Researcher: The target is a bacterial transcriptional regulator of the PadR-like family.

Target sequence: MAKVNKTKYALLGVLSFEAGSGYDIKKFCDSSIGHFWNENYGHIYPMLKKMEEEELITKEVEQTEGRPAKNVYSITEKGKKELNEWLLLPVEQEPIRSEFLLKMFCSKDLPMENVIEKLEKLKKDCENELEEYVRIKNMLMNSKEMGKKILALVISTVTFGIYNTESKIKWCEDTIENLKKIEAL

Starting minibinder: SLSSNTSLLYYAIFVAFLNAAYAEDKEDKAKGYSGEEKKERKKKRRDKFRDLLDEVDEYKKEQQ

Predicted starting complex, target first:
């Protein structure tokens, strides 16, 4: 049960790109890593406080004329060292749970039409998701200012999503076709 | 997984912010800005980014 520790590393990872307020950090996490690292950031401020106490980050109050003061967090050298040490550890195996496949497995007593309808909805959702991944990939490939190594690593997380989504669409198409053949018997 | 057109807008802002940060950091080094000048430029950059996020948040509310 090391989920809290891994949230710490997501926060350190985002802060290693740029300093930011708690709001900035939440938005960066949701936008940059949210498609593969889904987190509830409702407890971000207690985590930031603990990280500050551990000297992994510093806090500075920033005041902009005409705006409320904000706490801006910056990663320290100790924080970078801790992040880098974690990055060198072997990747832990993630649990696999699919409500969709569980429902597929358990649907022997449902009309085939209901099962096919779920597959058609999943296919449509995946087609929409794929379109978004492709647009993001194109946006990244048109970036001229980002460092080449950083860009390649960020793009790789998006292409992983593209391949997964394409595979799901293919699976939906094949499964719908097979189930329709069975229904016709 | 990405969910909507607003998710794409947030991601576009993220990419634009990183591009601006790299470009401005290079410029700051080349021009020899002081530590205080660099801090002010980073602060302005964060403020602009936050304003763009607020605009997308407002657009999202109007779609509901």
């Amino acid at each position: 049960m090391a989920k809290v520790n891994k949230t710490k590393y997501a926060l350190l990872g985002v802060l290693s790109f740029e300093a930011g307020s708690g709001y900035d950090i939440k938005k960066f996490c949701d936008s940059s890593i949210g498609h593969f690292w889904n987190e509830n950031y409702g407890h971000i401020y207690p985590m930031l406080k603990k990280m500050e106490e551990e000297e992994l980050i510093t806090k500075e109050v920033e005041q902009t004329e005409g705006r409320p003061a904000k706490n801006v967090y910056s990663i320290t050298e100790k924080g970078k060292k801790e992040l880098n040490e974690w990055l060198l550890l072997p990747v832990e195996q993630e649990p696999i749970r699919s409500e969709f496949l569980l429902k597929m497995f358990c649907s022997k007593d449902l009309p085939m039409e209901n099962v096919i309808e779920k597959l058609e909805k999943l296919k449509k959702d995946c087609e929409n998701e794929l379109e978004e991944y492709v647009r993001i990939k194109n946006m990244l490939m048109n970036s001229k200012e980002m460092g080449k190594k950083i860009l390649a690593l960020v793009i790789s997380t998006v292409t992983f999503g593209i391949y997964n989504t394409e595979s799901k669409i293919k699976w939906c198409e094949d499964t719908i076709e097979n189930l329709k053949k069975i229904e016709a018997l | 997984s990405l969910s909507s057109n607003t998710s794409l807008l947030y991601y576009a802002i993220f990419v634009a912010f990183l591009n601006a940060a790299y470009a401005e950091d290079k410029e700051d080094k080349a021009k020899g800005y002081s530590g205080e000048e660099k801090k002010e430029r980073k602060k302005k950059r964060r403020d602009k980014f936050r304003d763009l996020l607020d605009e997308v948040d407002e657009y999202k509310k109007e779609q509901q």

Modeller: Every structure and outcome here is a computed prediction, not a measurement.

Researcher: The first variant has F14T, F17D and D57Y. Binder Phe14 rests on target Phe28 and Ser32, binder Phe17 on target Glu18 and Phe28, and binder Asp57 bonds with target Tyr23 and Lys27. True or false: it binds about as well as its parent, the starting design?

Modeller: False; predicted binding is weaker, with no reliable placement on the target. Losing two rings and a salt bridge may explain that.

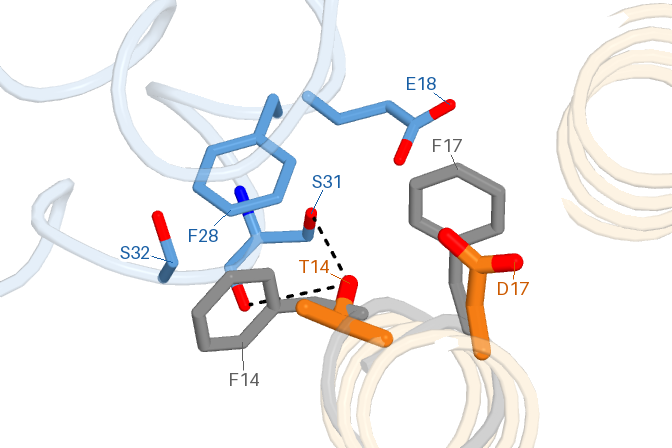
F14T and F17D near target Glu18, Phe28 and Ser32, with old side chains gray, new ones orange and target residues blue. Throughout, dashed lines are the polar contacts of just the one model drawn; a bond that most other predictions lack is treated as absent in the text.

Researcher: Binder Ser4 only grazes target Glu132. Is S4N likely to hurt?

Modeller: No, the predicted interaction stays about the same. Asparagine also just brushes Glu132, suggesting a peripheral position. The parent stays.

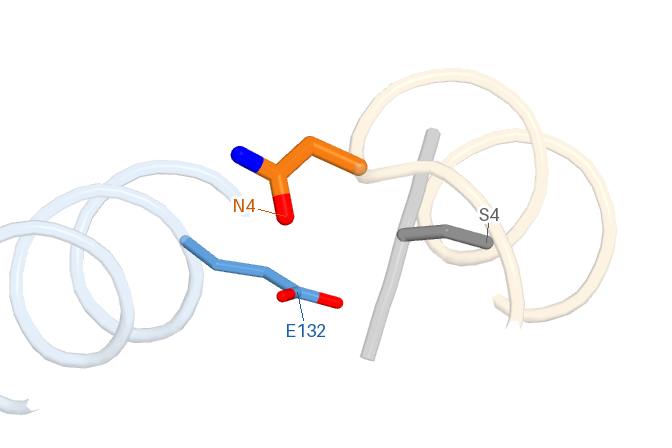
S4N beside target Glu132.

Researcher: Binder Tyr11 touches target Ser31, Ile136 and Leu140, binder Val15 touches target Met139, and binder Ala23 touches target Glu145. Weaker or stronger with Y11I, V15E and A23K?

Modeller: Weaker, in the prediction. Ile11 meets target Ile136 and Met139 but loses Ser31 and Leu140, while Lys23 hardly reaches Glu145. Glu15 hydrogen-bonds to target Ser143, but puts a charge against greasy Leu140 and Met146, which may be costly.

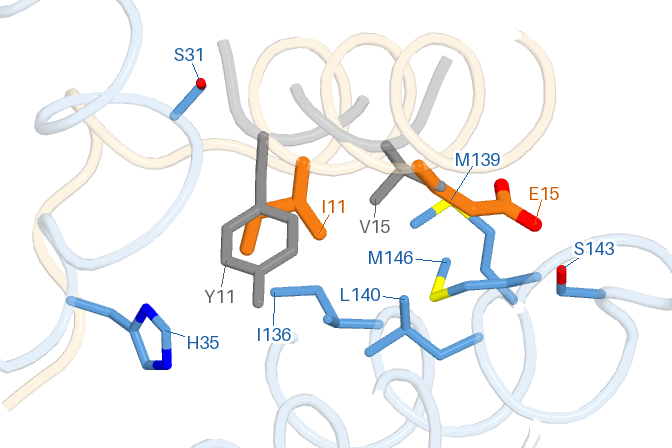
Y11I and V15E among target Ser31, Ile136, Met139, Leu140 and Ser143.

Researcher: Next are R46W, R50V and L53E. Binder Arg46 and Arg50 form salt bridges with target Glu62 and Asp24 respectively, and binder Leu53 lies against target Tyr23 and Lys27. Is binding about equal to the parent's?

Modeller: No, it is predicted to be far weaker, with no trustworthy pose. Removing two positive charges and adding a negative one probably suits this acidic surface poorly.

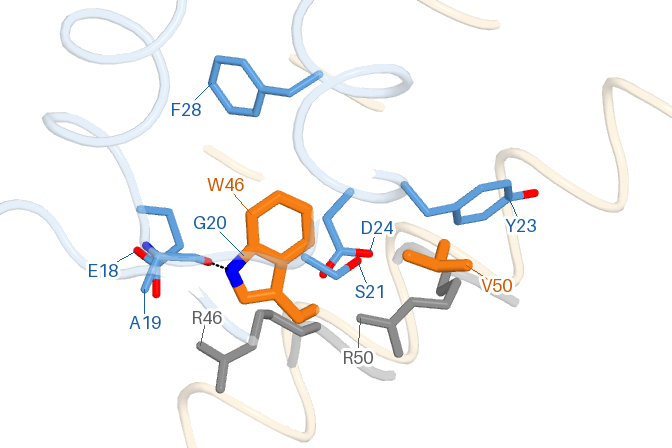
R46W and R50V near target Glu18, Tyr23 and Asp24.

Researcher: Binder Phe17 contacts target Glu18 and Phe28, binder Asp25 sits near that same glutamate, and binder Lys43 lies along target Glu62 to Thr64. Would F17Q, D25T and K43E hurt?

Modeller: Yes, they are expected to. Gln17 makes only glancing contact, Thr25 has no lasting partner, and Glu43 faces the like charge of target Glu62. Lost packing and new repulsion may outweigh any relief near Glu18.

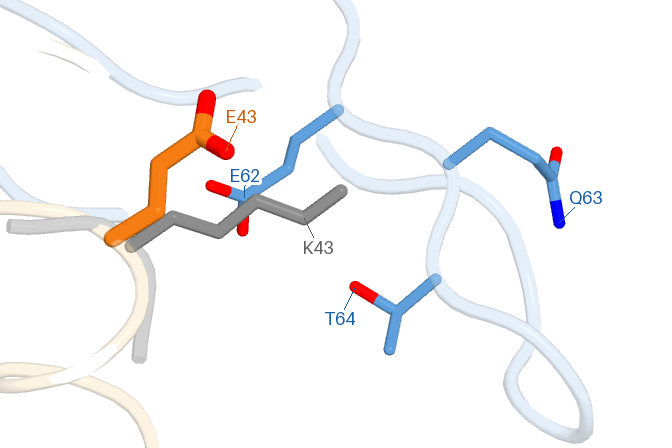
K43E beside target Glu62, Gln63 and Thr64.

Researcher: Binder Ser4 skims target Glu132, binder Leu8 nestles against target Arg135, Ile136 and Met139, and binder Val15 shares that methionine. Weaker or stronger with S4A, L8N and V15A?

Modeller: Predicted weaker, and the binder's position becomes uncertain. Polar asparagine and small alanine probably cover the Met139 patch poorly, though no edit is isolated.

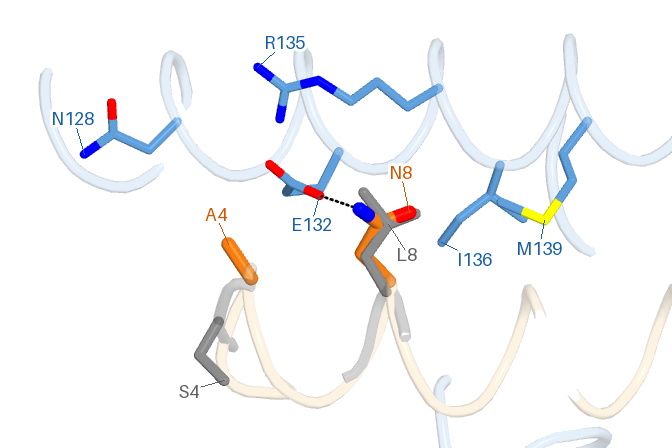
L8N and S4A near target Glu132, Arg135, Ile136 and Met139.

Researcher: Binder Arg45 forms a salt bridge with target Glu18. True or false: R45D binds about as well as the parent?

Modeller: False; modelled binding is far weaker, without a dependable pose. This single edit likely turns attraction into repulsion, at a glutamate that already has binder Asp25 nearby.

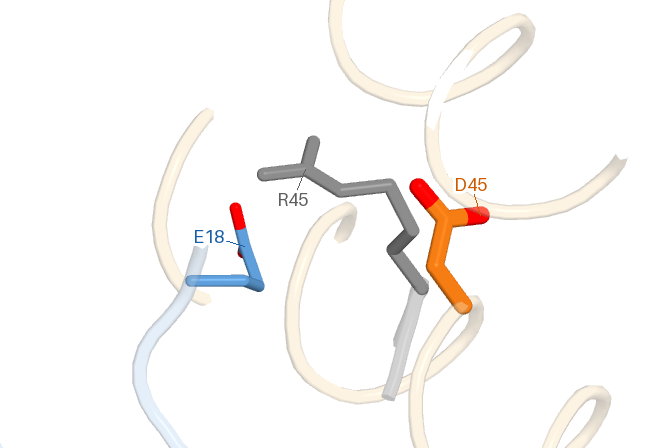
R45D beside target Glu18.

Researcher: Binder Asn5 scarcely meets target Glu132 and Arg135. Binder Asn19 touches target Glu145 and hydrogen-bonds to Ser143 and the Met146 backbone. Are N5K and N19D likely to hurt?

Modeller: No, they are predicted to help, and this variant becomes the parent. Lys5 has no stable contact, while Asp19 keeps those bonds and adds one to the target Glu145 backbone. A carboxylate accepts hydrogen bonds from backbone amides well, so Asp19 is the likelier contributor, though the edits come together.

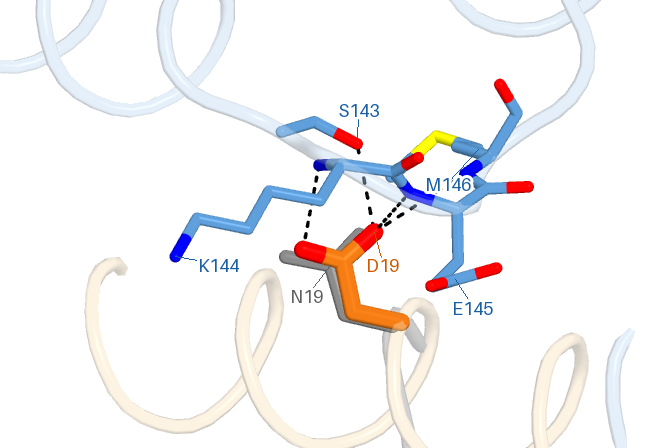
N19D at the target loop from Ser143 to Met146.

Researcher: Now F17Y, L18F and L53P. Binder Phe17 touches target Glu18, binder Leu18 sits against target Phe17, Phe28 and Met146, and binder Leu53 meets target Tyr23 and Lys27. Weaker or stronger?

Modeller: Far weaker, by prediction. Tyr17 gains a hydrogen bond to target Glu18, but binder Phe18 loses target Met146 and Pro53 holds no steady contact. Proline may also distort the binder's second helix.

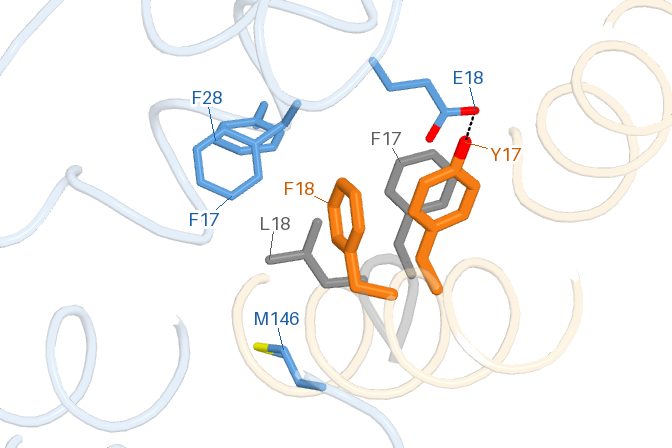
L18F and F17Y among target Phe17, Glu18, Phe28 and Met146.

Researcher: Binder Lys39 pairs with target Glu60. True or false: K39Q and the parent bind about equally?

Modeller: True, as modelled. Gln39 finds no regular partner, so that salt bridge seems dispensable. The parent stays.

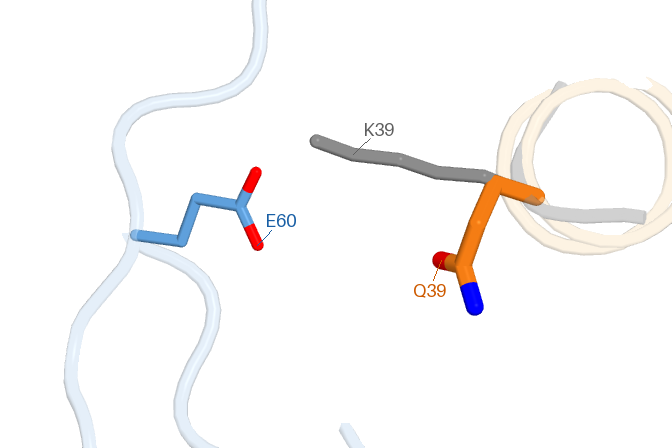
K39Q near target Glu60.

Researcher: Binder Tyr11 spans target Ser31, Ile136 and Leu140, and binder Asp19 bonds to the target's Ser143 loop. Would Y11T and D19W hurt?

Modeller: Yes, predicted binding drops sharply, and no convincing pose emerges. Threonine is probably too short for that span, and bulky tryptophan cannot accept hydrogen bonds as aspartate does.

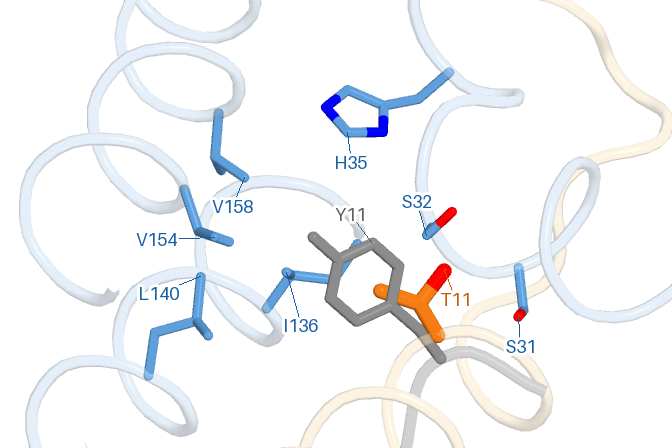
Y11T near target Ser31, Ile136 and Leu140.

Researcher: In the current parent, binder Arg50 leans on target Tyr23. Weaker or stronger with R50W?

Modeller: Much weaker, computationally. Trp50 hydrogen-bonds to target Asp24, but both it and binder Leu53 lose Tyr23. A rigid, neutral ring probably fits this charged surface less well than flexible, positive arginine.

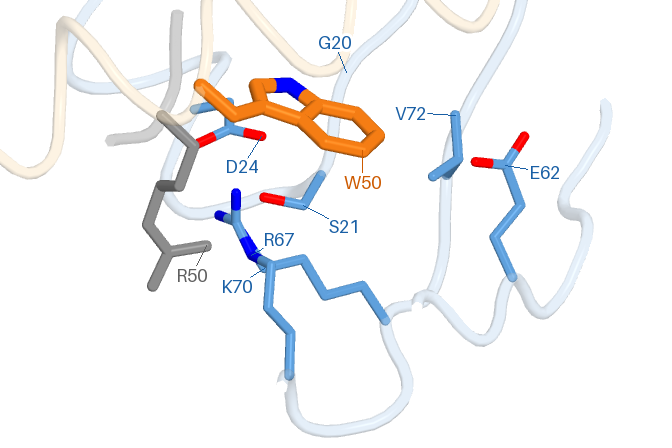
R50W near target Asp24, Glu62 and Lys70.

Researcher: Binder Phe14 lies against target Phe28 and Ser32. True or false: F14W binds about as well as the parent?

Modeller: False; it is predicted to bind better and becomes the parent. Trp14 keeps both contacts and reaches target Val154, so the larger ring likely buries more hydrophobic surface.

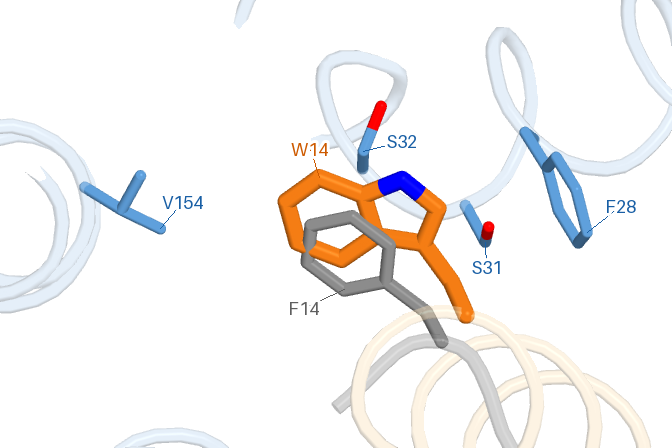
F14W among target Phe28, Ser31, Ser32 and Val154.

Researcher: Binder Val15 now touches target Met146, binder Ala21 touches target Glu18, and binder Leu53 touches target Tyr23, Lys27 and Phe28. Are V15I, A21I and L53F likely to hurt?

Modeller: No, the prediction improves, making this the new parent. Ile15 settles against target Met139 and Leu140, Ile21 stays on Glu18, and Phe53 keeps only Lys27. Fuller hydrophobic packing at position 15 is a plausible reason, but the credit cannot be divided.

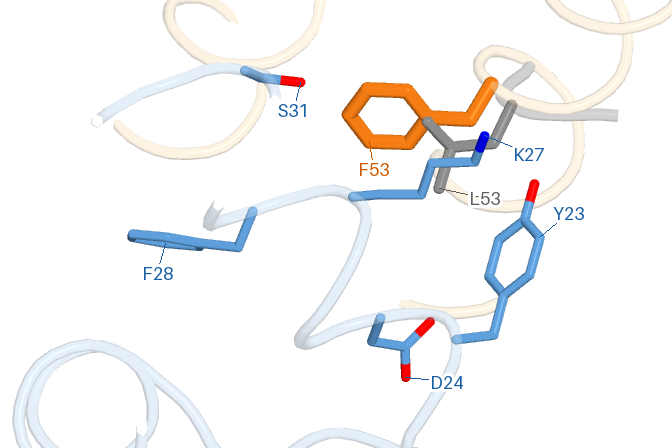
L53F near target Tyr23, Lys27 and Phe28.

Researcher: Binder Tyr11 contacts target Ser31, Ser32, Ile136 and Leu140, while binder Asp51 and Asp57 pair with target Arg67 and Lys27 respectively. Weaker or stronger with Y11D, D51A and D57F?

Modeller: Predicted far weaker, with the binding mode unresolved. The edits remove two salt bridges and would put a charge beside hydrophobic residues; either could be responsible.

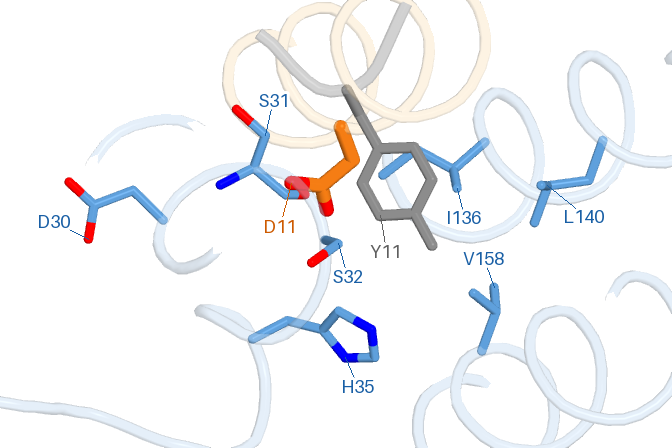
Y11D laid onto the parent's pose, near target Ser31, Ile136 and Leu140.

Researcher: Binder Asp19 touches target Glu145 and hydrogen-bonds to Ser143 and the Met146 backbone. True or false: D19T binds about as well as the parent?

Modeller: False; expected binding is weaker. Thr19 still touches target Glu145 but loses both hydrogen bonds, which suggests they matter. The parent stays.

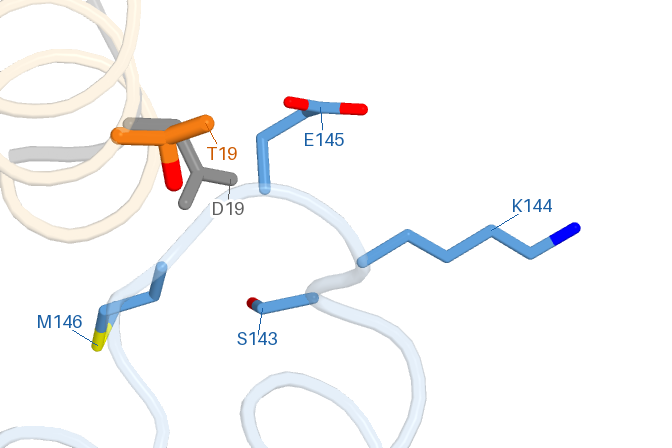
D19T at the target loop from Ser143 to Met146.

Researcher: Which design is best overall?

Modeller: That parent, carrying N5K, F14W, V15I, N19D, A21I and L53F. It is predicted to bind far better than the starting design, with a confidently modelled interface.

Final sequence: SLSSKTSLLYYAIWIAFLDAIYAEDKEDKAKGYSGEEKKERKKKRRDKFRDLFDEVDEYKKEQQ

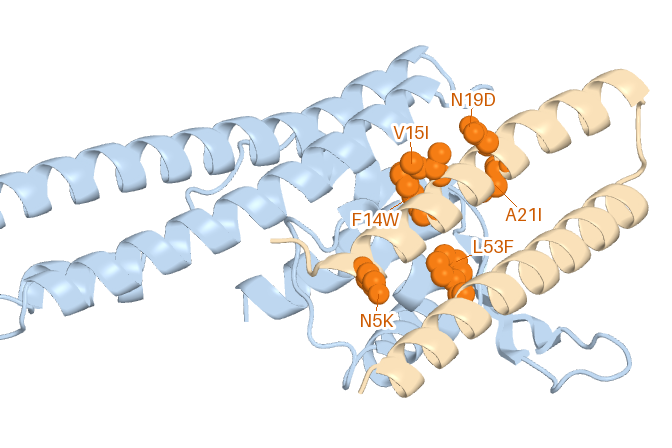
The final complex, with the target pale blue, the binder pale orange and side chains that differ from the start as orange spheres.

Researcher: What does this target want from a binder?

Modeller: On the binder's first helix, the predictions favor broad hydrophobic packing and a polar anchor. Tryptophan at 14 covers target Phe28 and Val154, while aspartate at 19 hydrogen-bonds to the target's Ser143 loop. Leu8, Tyr11, Ile15, Phe17 and Leu18 fill out that face, though the evidence for them comes from combined edits.

On the second helix, they favor arginine at 45 facing target Glu18, and at 50 near target Tyr23 and Asp24. Binder Arg46, Asp51 and Asp57 also meet opposite charges, with individual importance unresolved. Positions 4 and 39 tolerate the polar replacements tried.

The predictions argue against aspartate at 45, tryptophan at 50 and threonine at 19. Less certainly, they disfavor shrinking or charging the hydrophobic face and putting proline in the second helix.